A nanobody against the RlpA transglycosylase

The starting design was a nanobody directed at RlpA, a probable endolytic peptidoglycan transglycosylase from Actinomycetota. All structures and binding effects described here were computed, and none was measured.

Target sequence: MGLPPGFASTGVTFEGVASWYGPGFEGNLTANGEIFDPSKFTAASKELPFGTWLYVEFQGRGVIVRINDRGPYADGRVIDLSQAAAEAIGMSGVGWVTIEILVKT

Starting nanobody: QVQLVESGGGLVQPGGSLRLSCVDSRSVTNVLLRNWYRQAPGKERELVAALISGGFRVYADSVKGRFTISRDNAKNTVYLQMRDLKPEDTAVYYCNLIFLDPDEPSPWGQGTQVTVSS

Predicted complex (target, then binder):
């Protein structure tokens, strides 16, 4: 995996179903108090600490996101990507993703 | 420098249980991950479980449903509760920390032996 400068892998990965959100949430506060911008590479997670960096891969395409929100709470989903993050990896609905936990260098 | 001390290993029959402990030498902050790894003879060290700051947990497929990682902040201790142990769980188990600052060296313990045999 070729990570861009400024990130290092922790070696910890997991998989699961991802979804995405954006329409109808523009300008709302995320769970960590930021203004949601669907054009930024962010994501929601039930339990990952705010500010956690993840490499999310779908069908060979990856994007780096930062956790700034909570959810999804529906069973079986592990992450909700911003609209821009989902578009960057070509995910047009729900998808099975591989997630790798990063640290910023 | 942080020092990690593992304990709780031993000889156990198949189907048995053990709880491993990992105590750090000081109350560390800025920890991103608290991990358990294992290494069987002749094999590479493999991740068994990870506890991410905030309580998120990751498990290797081979141990899901049988092993649980947890932490007691007051005791600076990370636990690995192992249930329904199998001969293939035989290994030296190591704990490890990864800090938010990637330049901070990741400490490893000396390891504790778990042997599962009849």
């Amino acid at each position: 995996m070729g990570l861009p400068p400024g990130f290092a892998s922790t070696g910890v990965t997991f998989e699961g179903v991802a979804s995405w959100y954006g329409p109808g949430f523009e300008g709302n506060l995320t769970a960590n108090g930021e203004i949601f911008d669907p054009s930024k590479f962010t994501a929601a997670s039930k339990e990952l600490p705010f500010g956690t960096w993840l490499y999310v891969e779908f069908q060979g395409r990856g994007v780096i996101v930062r956790i700034n929100d909570r959810g999804p709470y529906a069973d079986g989903r592990v992450i909700d990507l911003s609209q821009a993050a989902a578009e960057a990896i070509g995910m047009s609905g729900v998808g099975w993703v591989t997630i790798e936990i990063l640290v910023k260098t | 420098q942080v020092q990690l001390v593992e304990s709780g290993g031993g000889l156990v029959q198949p189907g048995g249980s053990l709880r491993l402990s990992c105590v750090d030498s000081r109350s560390v902050t800025n920890v991103l991950l608290r991990n358990w790894y294992r290494q069987a003879p002749g094999k590479e060290r493999e991740l068994v479980a990870a506890l991410i700051s905030g309580g998120f947990r990751v498990y290797a497929d081979s141990v899901k449903g049988r092993f649980t990682i947890s932490r007691d902040n007051a005791k600076n201790t990370v636990y690995l509760q192992m249930r329904d142990l199998k001969p293939e769980d035989t290994a030296v188990y190591y704990c490890n920390l990864i800090f938010l600052d990637p330049d901070e060296p990741s400490p490893w313990g000396q390891g504790t032996q778990v042997t599962v045999s009849s």

Residues are numbered sequentially along each chain, not by an antibody scheme. The binder's L33 (CDR1), L47 (framework), A50 and V58 (both CDR2) gathered around target V12, and L33 and I98 (CDR3) met target T10. Along CDR2, I52 lay against target L48 and I101, S53 against target P49, and F56 against target F14 and E47. Each design below was made from the best so far, the incumbent, and compared with it.

Design 1. I52Y+L100H+P102E changed the isoleucine resting on target L48 and I101, a CDR3 leucine without a steady partner, and a CDR3 proline grazing target K104 and T105. The predicted effect was a large impairment. No reliable pose emerged. Tyrosine may have been too bulky at 52, but any of the swaps could have contributed.

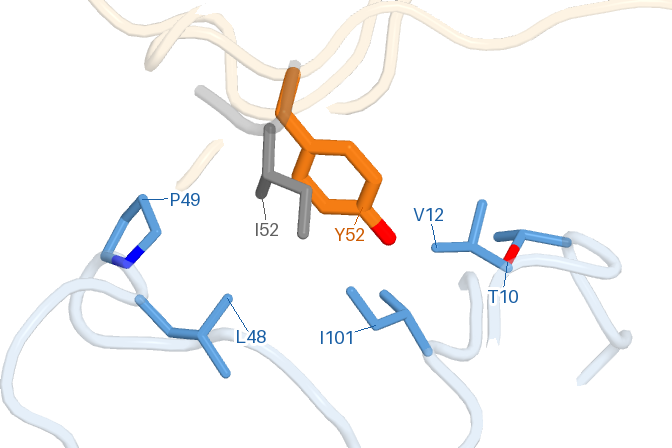
I52Y near target L48, P49 and I101, with the old side chain gray, the new one orange and target residues blue. These views use one predicted model apiece and draw its polar contacts as dashes; the description keeps to bonds found in a majority of the models.

Design 2. I52F+F99Y replaced the same isoleucine and a CDR3 phenylalanine that brushed target V103. The variant was predicted to bind far worse, and its placement was uncertain. A ring at 52 again came under suspicion, although F99Y was not tested separately.

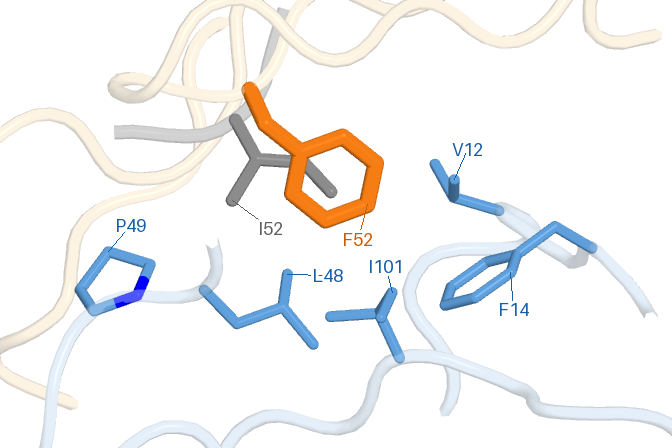
I52F beside target F14, L48, P49 and I101.

Design 3. L32F+L33N+L100V altered L32 in CDR1, which skimmed target I101, L102 and V103, along with L33 over target T10 and V12 and the unengaged L100. With these swaps, the binder was expected to fall far short of the incumbent. It found no dependable pose. Putting a polar amide against target V12 was one plausible cost.

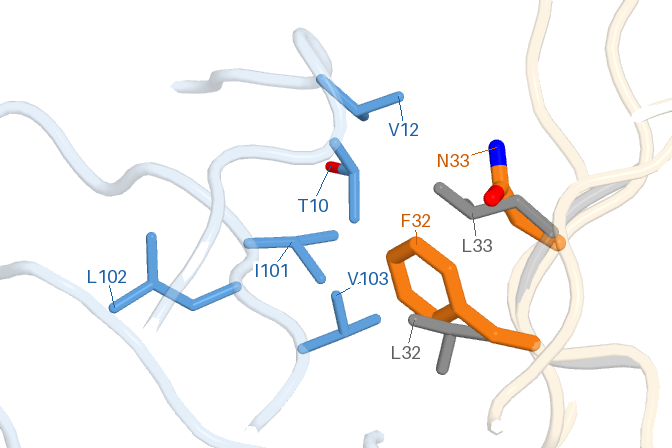
L32F+L33N laid onto the earlier pose, near target T10, V12, I101, L102 and V103.

Design 4. N35Y+A50Y+I52L changed N35 in CDR1, which lightly touched target V12, A50, which sat against it, and I52, over target L48 and I101. The predicted advantage went heavily to the incumbent. The variant could not be placed with confidence, perhaps because two tyrosines crowded a space that had held small side chains.

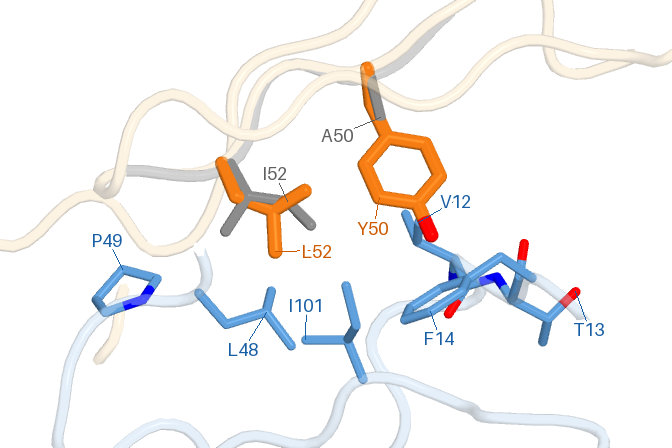
A50Y+I52L laid onto the earlier pose, near target V12, F14, L48 and I101.

Design 5. V58L+P102M exchanged the valine lying on target V12 and F14 and the proline at the edge of target K104 and T105. Applied to the incumbent, the pair disfavored binding in the prediction. The pose was unresolved. Both swaps kept nonpolar character, so shape was a likelier problem than polarity.

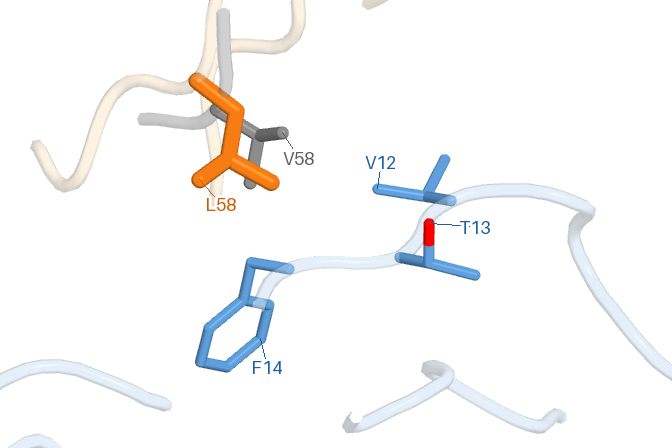
V58L beside target V12, T13 and F14.

Design 6. L32P replaced the leucine in slight contact with target I101, L102 and V103. Incorporating it was predicted to reduce affinity sharply, and no trustworthy pose remained. The lost contacts seemed too light to explain this. Proline removes a backbone NH and restricts rotation, so it may have distorted CDR1 beside L33.

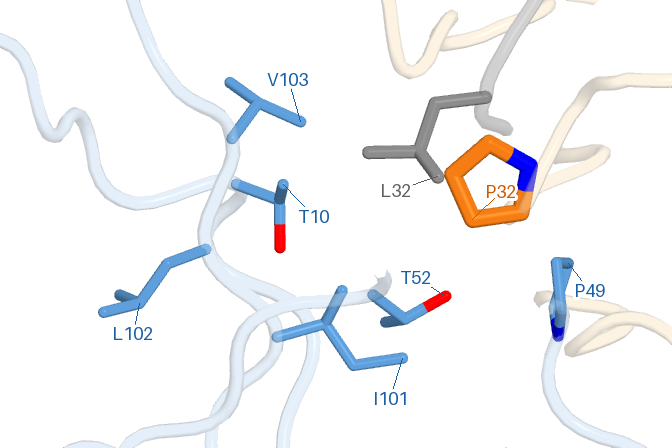
L32P near target I101, L102 and V103.

Design 7. L100F+P102A changed the leucine that lacked a stable contact and the proline bordering target K104 and T105. The result was a predicted improvement, and this became the incumbent. F100 brushed target V103, while A102 settled against target V103 and T105. A small residue with a free backbone NH may have let CDR3 approach this strand, though neither swap could be credited alone.

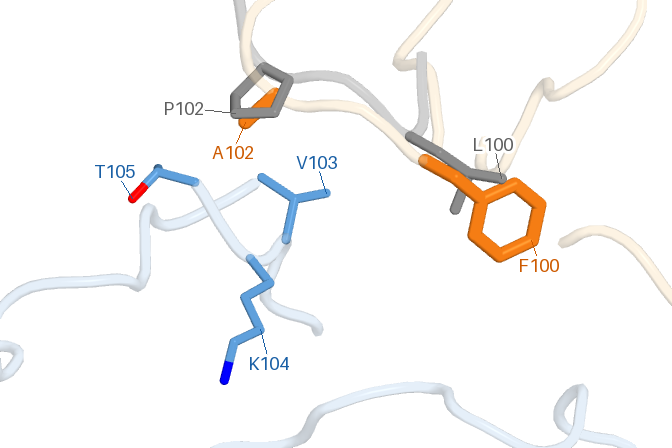
L100F+P102A beside target V103, K104 and T105.

Design 8. I52V shortened the isoleucine, which now contacted target L48, P49 and I101. The variant was predicted to bind better and became the incumbent. V52 kept L48 and I101 but gave up P49. Valine retains isoleucine's branching with one carbon fewer, so the gain suggested a tight site, consistent with the setbacks in designs carrying tyrosine, phenylalanine or leucine there.

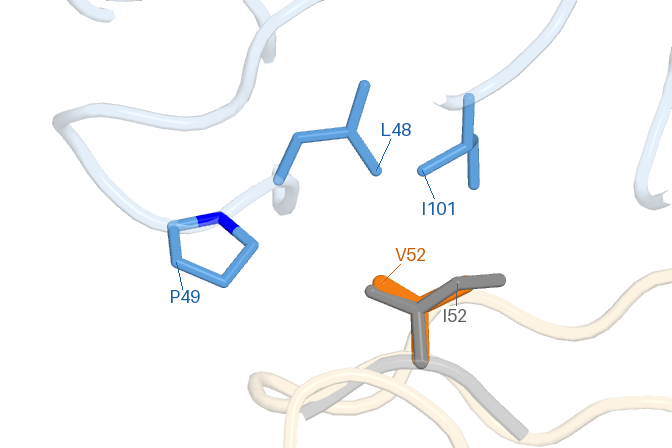
I52V beside target L48, P49 and I101.

Design 9. F56V removed the ring that lay across target F14 and L48 in the incumbent. With this swap, the binder was expected to underperform the incumbent. V56 contacted target E47 instead. It was apparently too short to cover the two hydrophobic residues, and a nonpolar side chain offers little to a glutamate.

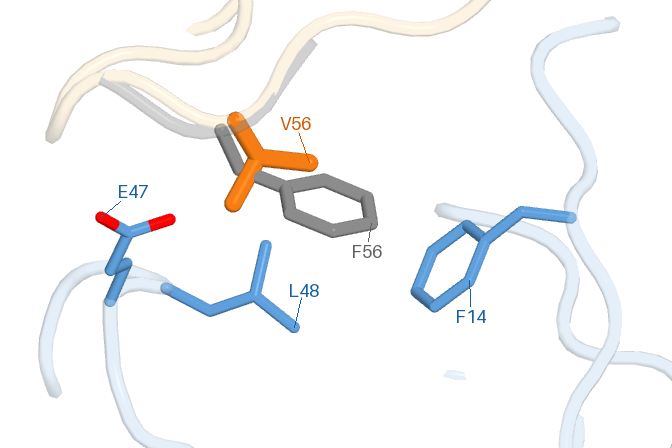
F56V near target F14, E47 and L48.

Design 10. F100P replaced a phenylalanine that, in the current model, rested on target P49. The incumbent held a large predicted advantage. P100 only grazed target V103 and K104. Losing the ring's contact with P49 and constraining the CDR3 backbone could both have mattered.

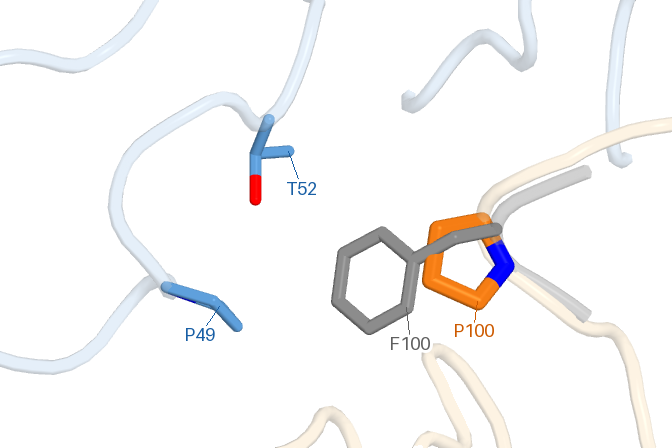
F100P near target P49 and T52.

Design 11. L33F+V58F put rings in place of L33, which touched target T10, V12 and I101, and V58, which touched target V12 and F14. The pair strongly disfavored modelled binding and left no credible pose. As in design 4, added bulk around target V12 may have kept the surfaces apart.

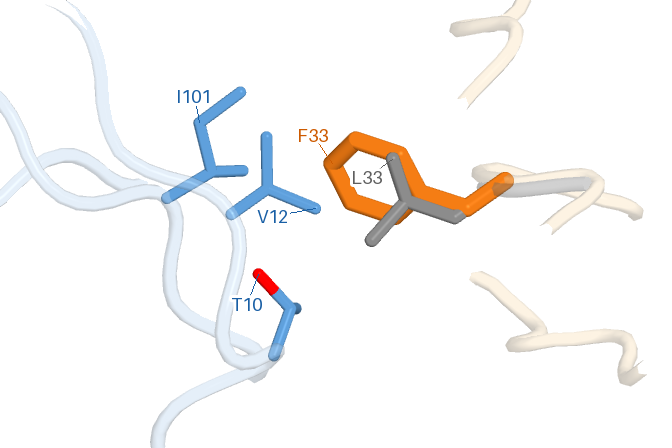
L33F beside target T10, V12 and I101.

Design 12. V52L+I98L changed the valine against target L48 and I101 and the isoleucine against target T10. Incorporating both was predicted to reduce affinity greatly. L52 kept those partners and added target P49, and L98 still met target T10, but binder F100 lost its hold on P49. The longer residue at 52 may have displaced F100, although I98L could also have been responsible.

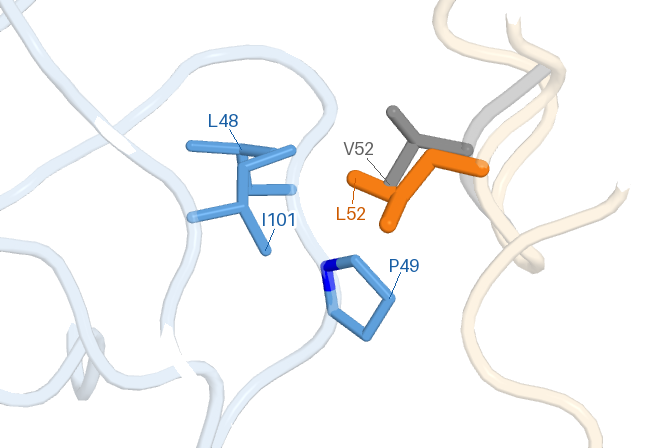
V52L beside target L48, P49 and I101.

Design 13. S53R replaced a serine that now only skimmed target E47 and P49. The computed outcome was about a wash, and the incumbent stayed. R53 touched the same residues just as lightly, and binder V52 lost contact with target I101. No salt bridge to E47 appeared, suggesting that the added charge went unused.

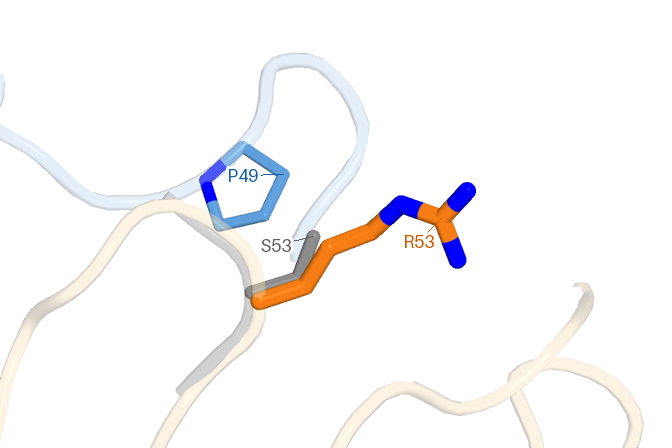
S53R beside target P49.

Design 14. V58S made the residue covering target V12 and F14 smaller and polar. The variant was predicted to bind worse. S58 formed a hydrogen bond to the backbone of target T13 but gave up both hydrophobic contacts. That bond, which water could also supply, apparently did not repay the lost packing.

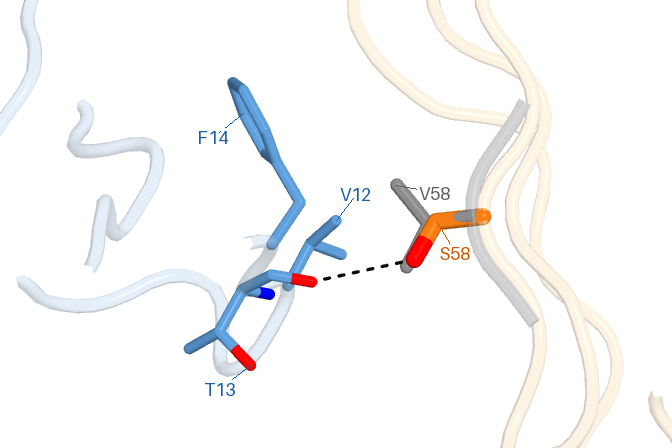
V58S beside target V12, T13 and F14.

Design 15. G54D+F56Y changed a CDR2 glycine just touching target E47 and the ring over target F14 and L48. With both included, the binder was expected to trail the incumbent by a wide margin. Y56 preserved the ring's contacts, while D54 had no lasting partner. Repulsion from target E47 or loss of glycine's flexibility could explain the result, but the added hydroxyl could not be ruled out.

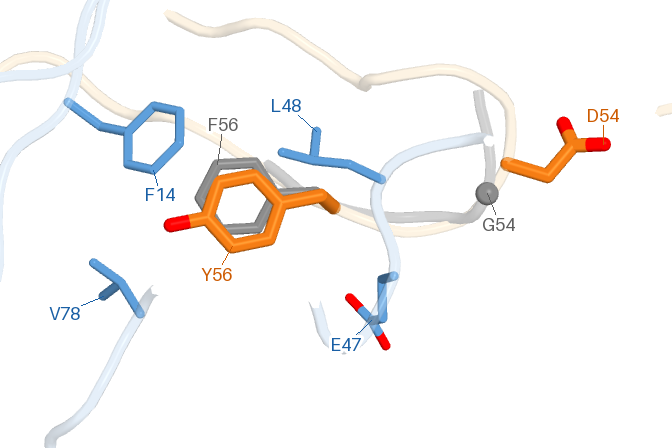
G54D+F56Y near target F14, E47, L48 and V78.

Design 16. S53D+R57K+D103R changed the serine near target E47 and P49, plus R57 in CDR2 and D103 in CDR3, neither of which held a steady contact. The predicted advantage went to the variant, which became the incumbent. D53 lay firmly against target P49, while K57 and R103 remained unengaged. Closer packing may have helped, but the contacts did not establish which swap was responsible.

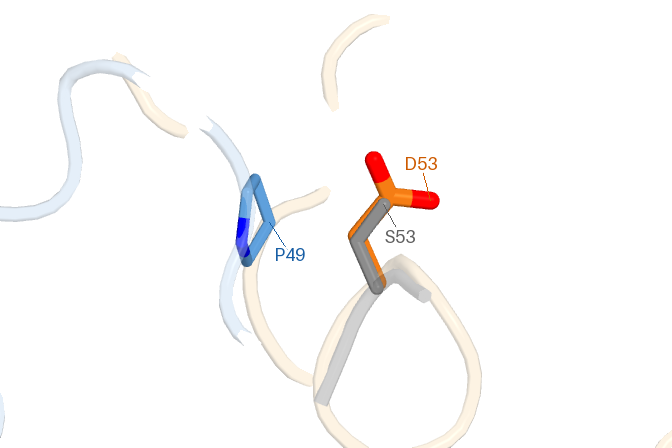
S53D beside target P49.

Design 17. L33I+G55S+I98Y altered L33 over target T10, V12 and I101, G55 at the fringe of target E47, and I98 on target T10. Together they disfavored predicted binding. I33 and S55 kept the old contacts, and Y98 added target V103. Elsewhere, binder Y37 gained a hydrogen bond to the backbone of target T10, and F56 reached target E47. Binder A102 traded target V103 for K104, and V58 lost target F14. The new contacts may have come at the expense of better hydrophobic ones.

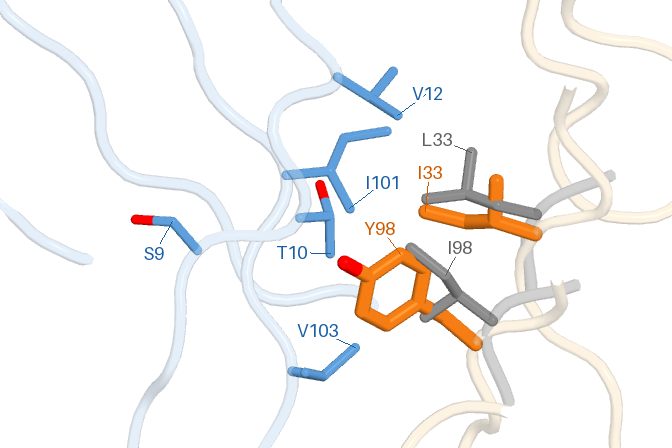
L33I+I98Y near target T10, V12, I101 and V103.

Design 16 was the best overall. It carried I52V+S53D+R57K+L100F+P102A+D103R, had a confidently modelled interface, and was predicted to bind far better than the start.

Final nanobody: QVQLVESGGGLVQPGGSLRLSCVDSRSVTNVLLRNWYRQAPGKERELVAALVDGGFKVYADSVKGRFTISRDNAKNTVYLQMRDLKPEDTAVYYCNLIFFDAREPSPWGQGTQVTVSS

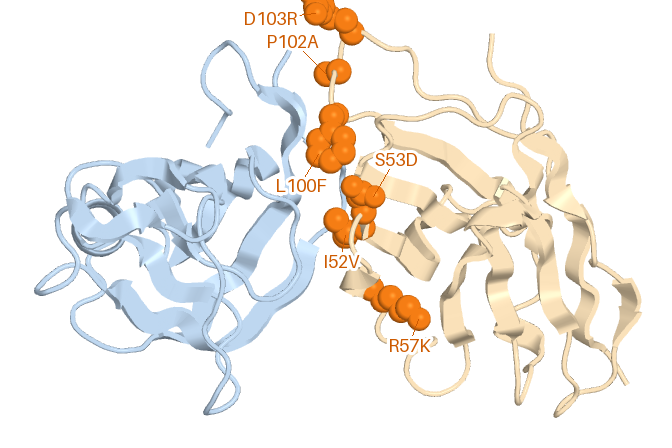
The final complex, with the target pale blue, the binder pale orange and side chains differing from the start as orange spheres.

The predictions favored a close, largely hydrophobic fit. Target V12 was enclosed by binder L33, L47, A50 and V58, with L33 and I98 covering target T10. Binder position 52 did best with a compact valine against target L48 and I101. Position 56 favored an aromatic ring over target F14 and L48, and position 58 a valine across target V12 and F14. In the best design, D53 and F100 met target P49, while the small A102 lay against target V103 and T105 and made a backbone-to-backbone hydrogen bond with target K104. The support for D53 and A102 came only from combined swaps.

The predictions argued against proline at binder position 32 or 100, shrinking F56 to valine, and trading the packing of V58 for a hydrogen bond. Less directly, they warned against larger residues at 52, new rings around target V12, and aspartate in place of G54.